Mutations in an antibody Fv designed against a DUF3795 domain-containing protein

The target was a DUF3795 domain-containing protein, with this sequence: MKQLIACCGLDCESCDARIATVNNDNQLREETARKWSVLNNAPITSEMINCLGCRTEGVKTVYCSNMCEIRKCVLEKRFNTCGDCKELDNCQIVAPIFQHAPNAKENLRSLKTT

The starting Fv, whose residues are marked HC (heavy chain) or LC (light chain) to distinguish them from the target's and numbered sequentially along each chain, was: VH: QVQLQQSGGGLVQPGGSMKIFCAASGFTITDFFMDWVRQSPEKGLEWVAEILPKSFSYETYYAESVKGRFTITRDDSKSRMSLQMNSLRAEDTGIYYCSGSEKYEDYWGQGTTVTVSS VL: DIQLTQTPLSLPVSLGDQASISCRSSQSLKRGNLPSSLHWYLQKPGQSPKLLIYKTSDRASGVPDRFSGSGSGTDFTLKISSVEAEDLGVYFCSQRKDSPTFGGGTKLEIK

Predicted complex (target, then binder):
Amino acid sequence: MKQLIACCGLDCESCDARIATVNNDNQLREETARKWSVLNNAPITSEMINCLGCRTEGVKTVYCSNMCEIRKCVLEKRFNTCGDCKELDNCQIVAPIFQHAPNAKENLRSLKTT
Amino acid sequence: QVQLQQSGGGLVQPGGSMKIFCAASGFTITDFFMDWVRQSPEKGLEWVAEILPKSFSYETYYAESVKGRFTITRDDSKSRMSLQMNSLRAEDTGIYYCSGSEKYEDYWGQGTTVTVSS
Amino acid sequence: DIQLTQTPLSLPVSLGDQASISCRSSQSLKRGNLPSSLHWYLQKPGQSPKLLIYKTSDRASGVPDRFSGSGSGTDFTLKISSVEAEDLGVYFCSQRKDSPTFGGGTKLEIK
């Protein structure tokens, strides 16, 4: 769904935090919290695993709401996603996402109609 | 003709309430970031509030000076935005502009005057 | 909040002169290596503000070549290469890196 593609192109439809939230799946919350605690070197609890998507109404993780430089940049420029940006192919801010999730850039292109 | 047309405004006593409006003609606001900006001689231009487009689920943001007193809303089916202003103070006096933008295409209404005075 | 300081407050010119207006930010407006989100508006007498320059140097639709913007980080400049009568009014810089703020304005007026 177009609404479930994040500002950076990540697919929120397949995100464990969103899936756990939508399904109220506490076991998945616990697994996700453990994984993200290691990845972020921070004590993330299962009660913190609440997210309905980067570009949807509702709860988002504290990181996505307050700390994500990509989401901040998109809102600052009054774009819908990084796909609206002329610097997409040379942007040092979003490039790590494309290395981590190779489909993210194509997801952004599929949203554009230019 | 693309334009934002404002209505409402006028004189109100301190502590009172007022609602001001902004309507688009010649375009739809569905993809637009919509803002209120006010202007006074003492403070110049001040951003007041923003309501995000449908793609960001209509999230709202407020300047600290108005948070809890002002409410921004939009109705995309009517191409209209409004600002409900409660507990008004003298420092809220000014010309209120609505603006709409998408990817640096930027439209401003003509302004409406709000005067908060006893 | 990020404060923007414009200089000068008033800039008297003759038609055909070059004009230069400065905007200084209390904090860097850089986000990575991207152009800074520093914008310039013109407000003509009795009118609402109109966008002239966005992202430091990009001209908005319909804005003539005589307007140019430059700068980085904290120091920004708007230049008008040859002032015309339609350019008179008050110029504001604006930032959107954080909660939006505006400069105090620079009035461009005839000597």
């Amino acid at each position: 769904m177009k609404q479930l593609i994040a500002c950076c192109g990540l697919d929120c439809e397949s995100c464990d935090a969103r899936i756990a939230t939508v399904n109220n799946d506490n076991q998945l919350r616990e697994e996700t919290a453990r994984k993200w605690s290691v990845l972020n070197n921070a004590p993330i609890t299962s009660e913190m695993i609440n997210c309905l998507g980067c570009r949807t109404e509702g709860v988002k993780t504290v990181y996505c709401s307050n700390m994500c430089e990509i989401r901040k940049c998109v809102l600052e420029k009054r774009f819908n996603t990084c796909g609206d940006c002329k610097e997409l192919d040379n942007c040092q801010i979003v490039a790590p996402i494309f290395q981590h999730a190779p489909n993210a850039k194509e997801n952004l292109r599929s949203l554009k109609t230019t | 003709q693309v334009q934002l047309q404002q209505s409402g405004g006028g004189l109100v006593q301190p502590g009172g309430s007022m609602k001001i409006f902004c309507a688009a003609s010649g375009f739809t606001i569905t993809d637009f970031f919509m803002d209120w900006v006010r202007q006074s001689p003492e403070k110049g231009l001040e951003w007041v509030a923003e309501i995000l487009p449908k793609s960001f689920s209509y999230e709202t943001y407020y300047a600290e000076s108005v948070k809890g007193r002002f409410t921004i809303t939009r109705d995309d089916s009517k191409s209209r935005m409004s600002l409900q202003m409660n507990s008004l103070r003298a420092e809220d006096t000014g010309i209120y502009y609505c603006s709409g933008s998408e990817k640096y295409e930027d439209y401003w209404g003509q302004g409406t005057t709000v005067t908060v005075s006893s | 909040d990020i404060q923007l300081t414009q200089t000068p407050l008033s800039l008297p010119v003759s038609l055909g002169d070059q004009a230069s207006i400065s905007c200084r930010s209390s904090q860097s407006l850089k986000r990575g290596n991207l152009p800074s989100s520093l914008h310039w508006y013109l407000q003509k007498p009795g009118q609402s503000p109109k966008l002239l320059i966005y992202k430091t140097s990009d001209r908005a639709s319909g804005v003539p070549d005589r307007f140019s913007g430059s700068g980085s980080g904290t120091d920004f400049t708007l230049k008008i290469s040859s002032v015309e009568a339609e350019d008179l009014g008050v110029y504001f810089c604006s930032q959107r890196k954080d909660s939006p703020t505006f400069g105090g304005g620079t009035k461009l007026e005839i000597k």

All structures and binding outcomes described here were computed, and none was measured.

Mutant 1. With lysine in place of HC Glu102 and phenylalanine in place of LC Arg31, predicted binding improved over the starting design. In CDR-L1, LC Arg31 had formed salt bridges with Glu69 and Glu76 and rested against Lys72, Cys73 and Ile93. The phenylalanine gave up the bridges and lay along the target helix at Lys72, Cys73 and Glu76, suggesting that this charged surface could accommodate a flat ring. HC residue 102, in CDR-H3, only grazed Arg78 in either form. Elsewhere, LC His39 gained a hydrogen bond to Glu76, and HC Ser55 and HC Ser57 gained bonds to Arg55, while HC Lys103 lost its salt bridge with Asp84. Neither mutation could be credited alone, and both entered the baseline, the best design so far.

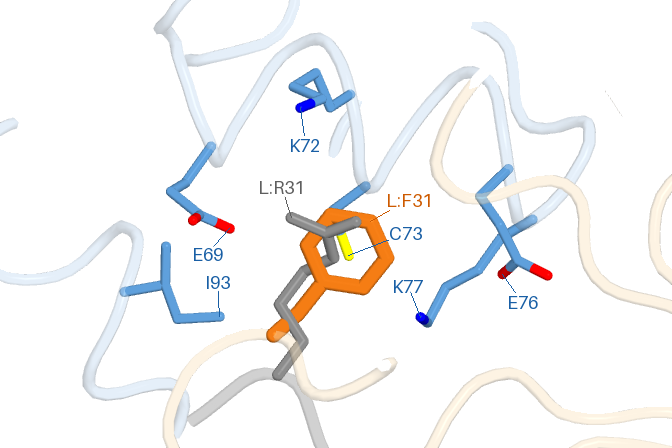
Phenylalanine in place of LC Arg31 near Glu69, Lys72, Cys73 and Glu76, with the old side chain gray, the new one orange and target residues blue. These views use one predicted model apiece and draw its polar contacts as dashes; the text counts only contacts that most of the models share.

Mutant 2. Given alanine in place of HC Phe33 and arginine in place of LC Ser37, the mutant was expected to fall far short of the baseline in binding. HC Phe33, in CDR-H1, had packed against Leu75 and Arg78, and LC Ser37, in CDR-L1, had hydrogen-bonded to Glu76. The mutant could not be placed reliably on the target. Alanine may have left a hollow where the ring had been, or arginine may have been too long for the serine's space, despite a charge complementary to Glu76. Both mutations were discarded.

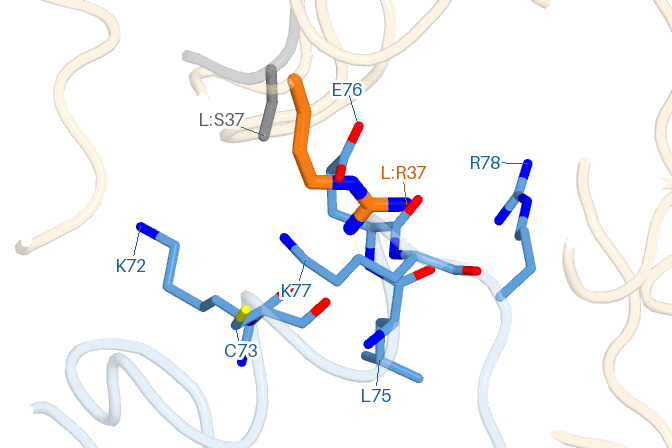
Arginine in place of LC Ser37, superimposed on the earlier design's pose near Glu76, Lys77 and Arg78.

Mutant 3. For predicted binding, leucine in place of HC Ser57 with isoleucine in place of LC Phe31 was very harmful. HC Ser57, in CDR-H2, had hydrogen-bonded to Gln3 and the Arg55 backbone while lying against Thr56 and Glu57. Leucine has no hydroxyl for such bonds, and branched isoleucine might cover the helix at Lys72, Cys73 and Glu76 less well than a ring. No dependable complex emerged to test either idea, and the baseline stood.

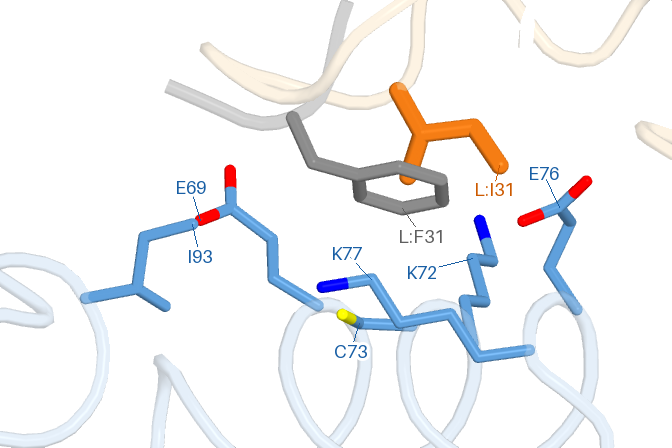
Isoleucine in place of LC Phe31, shown with Glu69, Lys72, Cys73 and Glu76.

Mutant 4. Introducing histidine in place of HC Lys103 and glycine in place of LC Asp98 left predicted affinity about the same. Like the lysine, HC His103 packed against Phe79 and formed a backbone-to-backbone hydrogen bond with Arg78, a bond that needs no particular side chain. Glycine removed a salt bridge from CDR-L3 to Lys72. That bridge apparently contributed little, unless the histidine offset its loss. Neither mutation was kept.

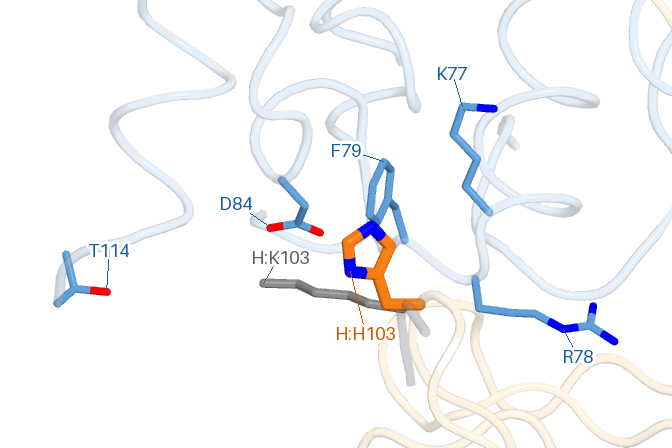
Histidine in place of HC Lys103, beside Lys77, Arg78, Phe79 and Asp84.

Mutant 5. Modelled binding was severely impaired with glutamine in place of HC Lys103 and tyrosine in place of LC Arg96. Although close to the like-charged Arg78, LC Arg96 in CDR-L3 had held Glu76 through a salt bridge, packing and a hydrogen bond to its backbone. The mutant's position on the target was uncertain. Since HC residue 103 had accepted histidine, losing the arginine seemed the likelier cause, though glutamine was not tested separately. The baseline was retained.

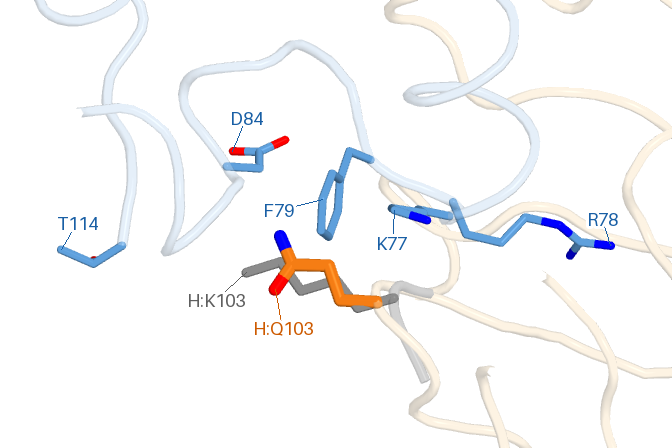
Glutamine in place of HC Lys103, shown with Lys77, Arg78, Phe79 and Asp84.

Mutant 6. With arginine in place of LC Phe31 and lysine in place of LC Leu34, the mutant was expected to bind less well than the baseline. The restored arginine regained its salt bridges with Glu69 and Glu76, and the lysine kept the leucine's contact with Ile93 while reaching Cys73. However, LC His39 and LC Arg96 lost their hydrogen bonds to Glu76. As in the starting design, arginine at LC position 31 coincided with the absence of these bonds, suggesting that it competed with its neighbours for the glutamate. The lysine may also have contributed, and neither was adopted.

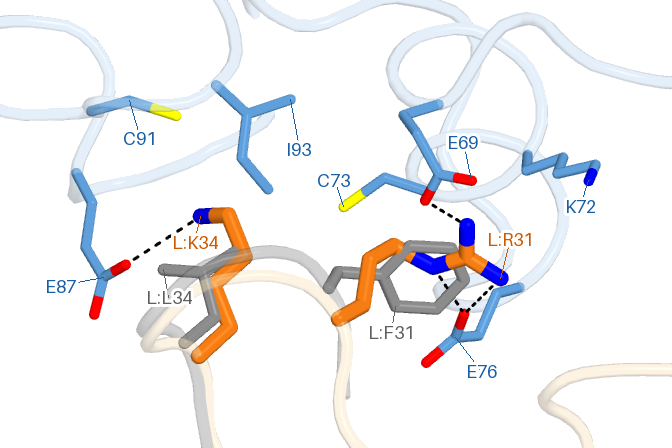
Arginine in place of LC Phe31 and lysine in place of LC Leu34, near Glu69, Cys73, Glu76 and Ile93.

Mutant 7. Histidine in place of HC Ser55, together with asparagine in place of LC Arg96, was highly detrimental to computed binding. HC Ser55, in CDR-H2, had hydrogen-bonded to Asn80 and, through its own backbone, to Arg55. A ring might crowd that site, while short, neutral asparagine could not reproduce the salt bridge to Glu76. With no trustworthy model of the complex, both explanations remained conjectural, and the baseline was unchanged.

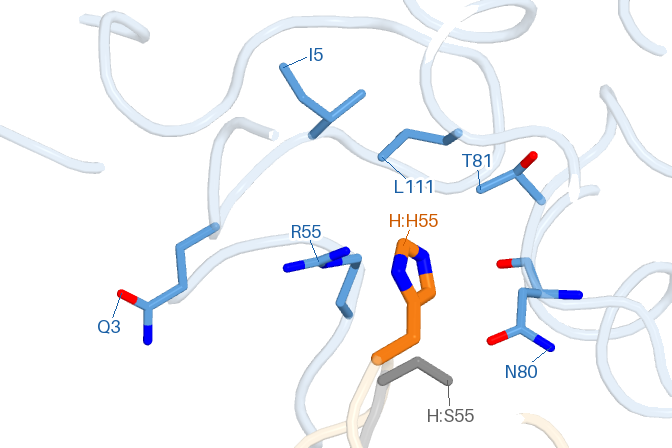
Histidine in place of HC Ser55, shown with Gln3, Arg55 and Asn80.

Mutant 8. Introducing tyrosine in place of HC Asp35 and threonine in place of HC Glu59 decreased predicted affinity. HC Asp35, in CDR-H1, had formed a salt bridge with Arg78, against which tyrosine merely packed. HC Glu59, in CDR-H2, had bridged Lys60 and Arg71, whereas threonine only brushed Glu57. HC Ser101 also lost its hydrogen bond to Arg78. New contacts from HC Asp31 to Asn80 and Thr113 apparently could not compensate for removing acids from these basic sites. Both mutations were dropped.

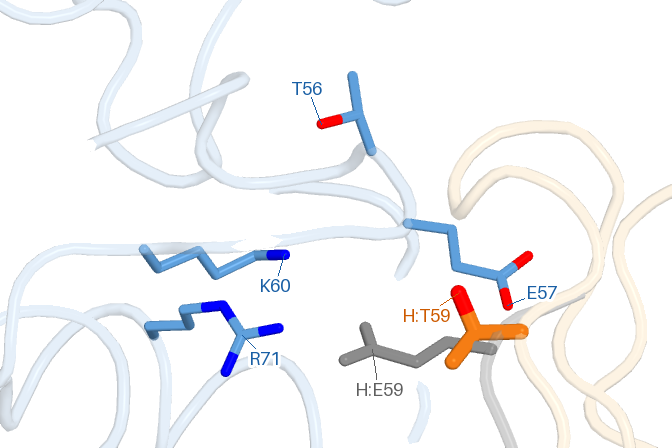
Threonine in place of HC Glu59, near Glu57, Lys60 and Arg71.

Mutant 9. Predicted binding improved with threonine in place of HC Glu50 and tryptophan in place of HC Phe56, both in CDR-H2. The tryptophan preserved the phenylalanine's packing against Cys7, Arg55, Leu75 and Asn80, extended it to Arg71 and Val74, and added a hydrogen bond to the Phe79 backbone. Its larger ring and NH donor plausibly suited this partly hydrophobic site between helix and loops. Threonine gave up a salt bridge with Arg78, so not every acid facing that residue was indispensable. HC Tyr104 also gained a hydrogen bond to Glu76. The pair, whose effects were not separated, joined the baseline.

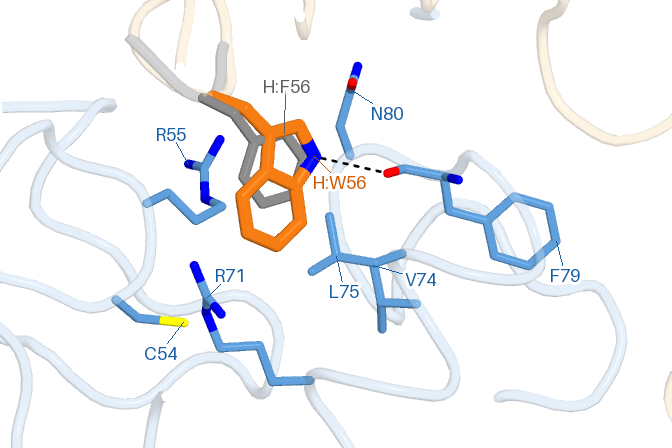
Tryptophan in place of HC Phe56, among Arg55, Arg71, Val74, Leu75, Phe79 and Asn80.

Mutant 10. Given aspartate in place of HC Ser55 and valine in place of HC Ser101, the mutant was expected to bind far more weakly than the baseline. The aspartate kept the backbone bond to Arg55 but lost the hydrogen bond to Asn80. In CDR-H3, valine replaced a hydrogen bond to Arg78 with packing alone. HC Trp56 also lost contact with Val74, and HC Tyr104 its bond to Glu76, although HC Lys103 regained its bridge with Asp84. The small hydroxyl side chains may therefore have helped seat neighbouring residues. Both serines were retained.

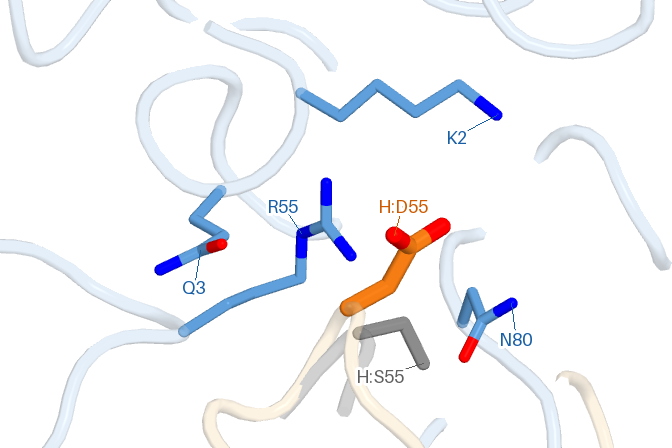
Aspartate in place of HC Ser55, near Lys2, Gln3, Arg55 and Asn80.

Mutant 11. For modelled binding, arginine in place of HC Lys54 with leucine in place of HC Ser57 was very unfavourable. The backbone of HC Lys54 had hydrogen-bonded to Gln3, but the arginine made no persistent contact. Leucine packed against Arg55 without the serine's bonds to Gln3 and the Arg55 backbone. HC Ser55 also lost its bond to Arg55, and HC Glu59 its bridge with Lys60, suggesting that CDR-H2 had loosened. This agreed with mutant 3, though the leucine was never tested alone. Neither mutation was carried forward.

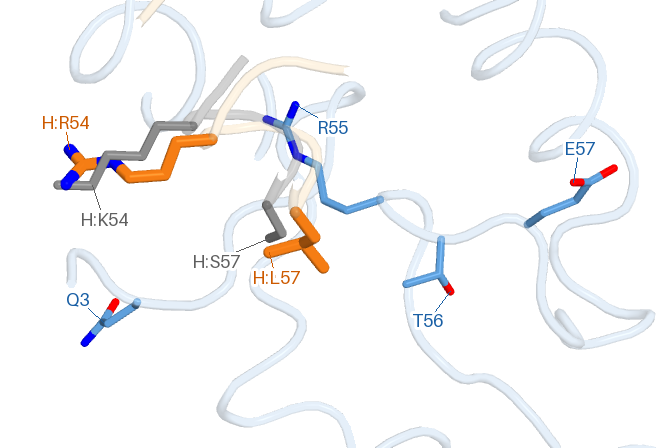
Leucine in place of HC Ser57 and arginine in place of HC Lys54, near Gln3, Arg55, Thr56 and Glu57.

Mutant 12. Introducing histidine in place of HC Lys103 and aspartate in place of LC Leu34 increased predicted affinity. The histidine kept the lysine's contacts with Arg78 and Phe79, and now also packed against Lys77 and hydrogen-bonded to its backbone. The aspartate exchanged packing on Ile93 for a salt bridge with Lys77, and LC Asn33 gained a hydrogen bond to Gln92. The same histidine had brought no net gain in mutant 4, with a different partner and baseline, so the benefit may have come from the aspartate or from both residues engaging Lys77. Both entered the baseline.

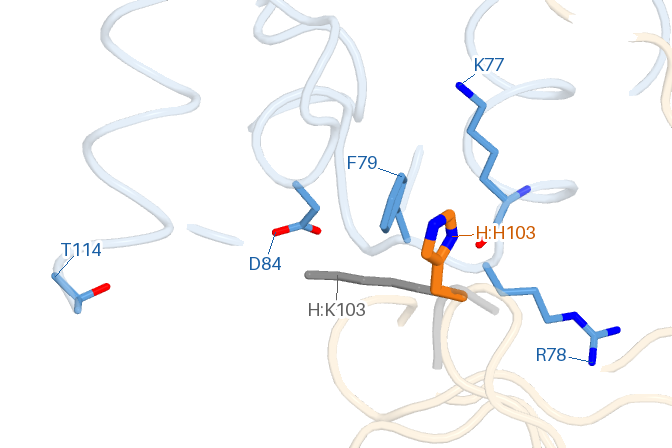
Histidine in place of HC Lys103, shown with Lys77, Arg78 and Phe79.

Mutant 13. Computed binding was impaired with leucine in place of HC Ser55 and alanine in place of LC Lys55. Leucine touched Lys2 and Asn80 and kept the backbone bond to Arg55, but lost the hydrogen bond to Asn80. LC residue 55, in CDR-L2, made no lasting target contact in either form, which pointed to the missing hydroxyl as the cause. An indirect effect remained possible, since LC Arg96 lost its salt bridge with Glu76. The baseline stood.

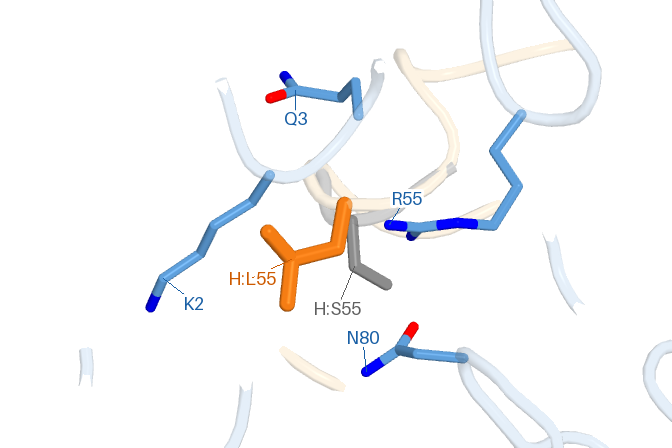
Leucine in place of HC Ser55, beside Lys2, Arg55 and Asn80.

Mutant 14. With leucine in place of HC Trp56 and asparagine in place of HC Tyr104, the mutant was expected to fall far below the baseline in binding. Of the tryptophan's broad contact surface, leucine retained only Arg55, and the bond to the Phe79 backbone disappeared. HC Tyr104, in CDR-H3, had hydrogen-bonded to Glu76 and packed against it and Lys77, whereas asparagine had no stable partner. Both replacements were probably too small to reach these surfaces, and neither was kept.

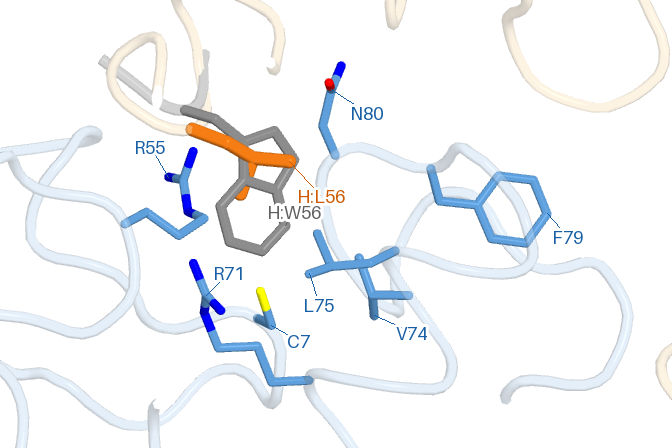
Leucine in place of HC Trp56, shown with Arg55, Arg71, Val74, Leu75, Phe79 and Asn80.

The best design overall was mutant 12, which differed from the start at HC Thr50, HC Trp56, HC Lys102, HC His103, LC Phe31 and LC Asp34. It was predicted to bind far better than the starting Fv, through a confidently modelled interface.

Its sequence was: VH: QVQLQQSGGGLVQPGGSMKIFCAASGFTITDFFMDWVRQSPEKGLEWVATILPKSWSYETYYAESVKGRFTITRDDSKSRMSLQMNSLRAEDTGIYYCSGSKHYEDYWGQGTTVTVSS VL: DIQLTQTPLSLPVSLGDQASISCRSSQSLKFGNDPSSLHWYLQKPGQSPKLLIYKTSDRASGVPDRFSGSGSGTDFTLKISSVEAEDLGVYFCSQRKDSPTFGGGTKLEIK

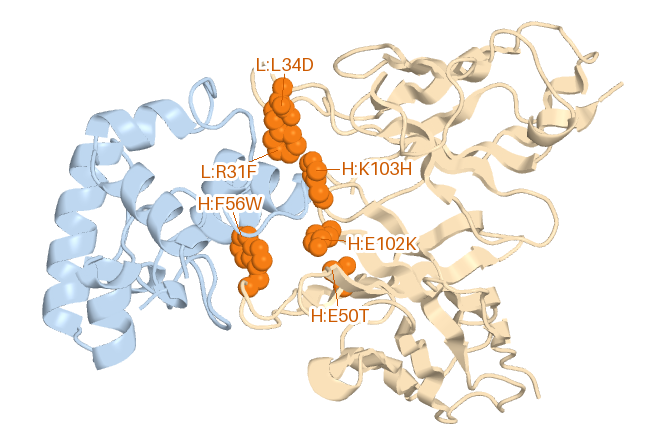
The final complex, with the target pale blue, the binder pale orange and side chains that differ from the start as orange spheres.

Although every mutation was tested in a pair, the predictions favoured a consistent way of holding the helix from Glu69 to Lys77 and the neighbouring loops. Aromatic residues supplied the packing: HC Trp56 between Arg55, Val74 and Leu75, HC Phe33 against Arg78 and Phe79, and LC Phe31 along the helix. Glu76 was best met by LC Arg96 together with hydrogen bonds from LC Ser37, LC His39 and HC Tyr104. Basic target residues were matched by acids, with HC Asp35 at Arg78, HC Glu59 at Lys60 and Arg71, and LC Asp34 at Lys77, which HC His103 also engaged. Small hydroxyl side chains were preferred at HC positions 55, 57 and 101, facing Asn80, the Arg55 backbone and Arg78, respectively.

The predictions disfavoured replacing these serines with larger or nonpolar residues, shrinking the aromatics, removing LC Arg96, and restoring positive charge at LC position 31 together with lysine at LC position 34. Salt bridges were not valuable in themselves, since those from LC Arg31, HC Glu50 and HC Lys103 were lost in mutants predicted to bind better.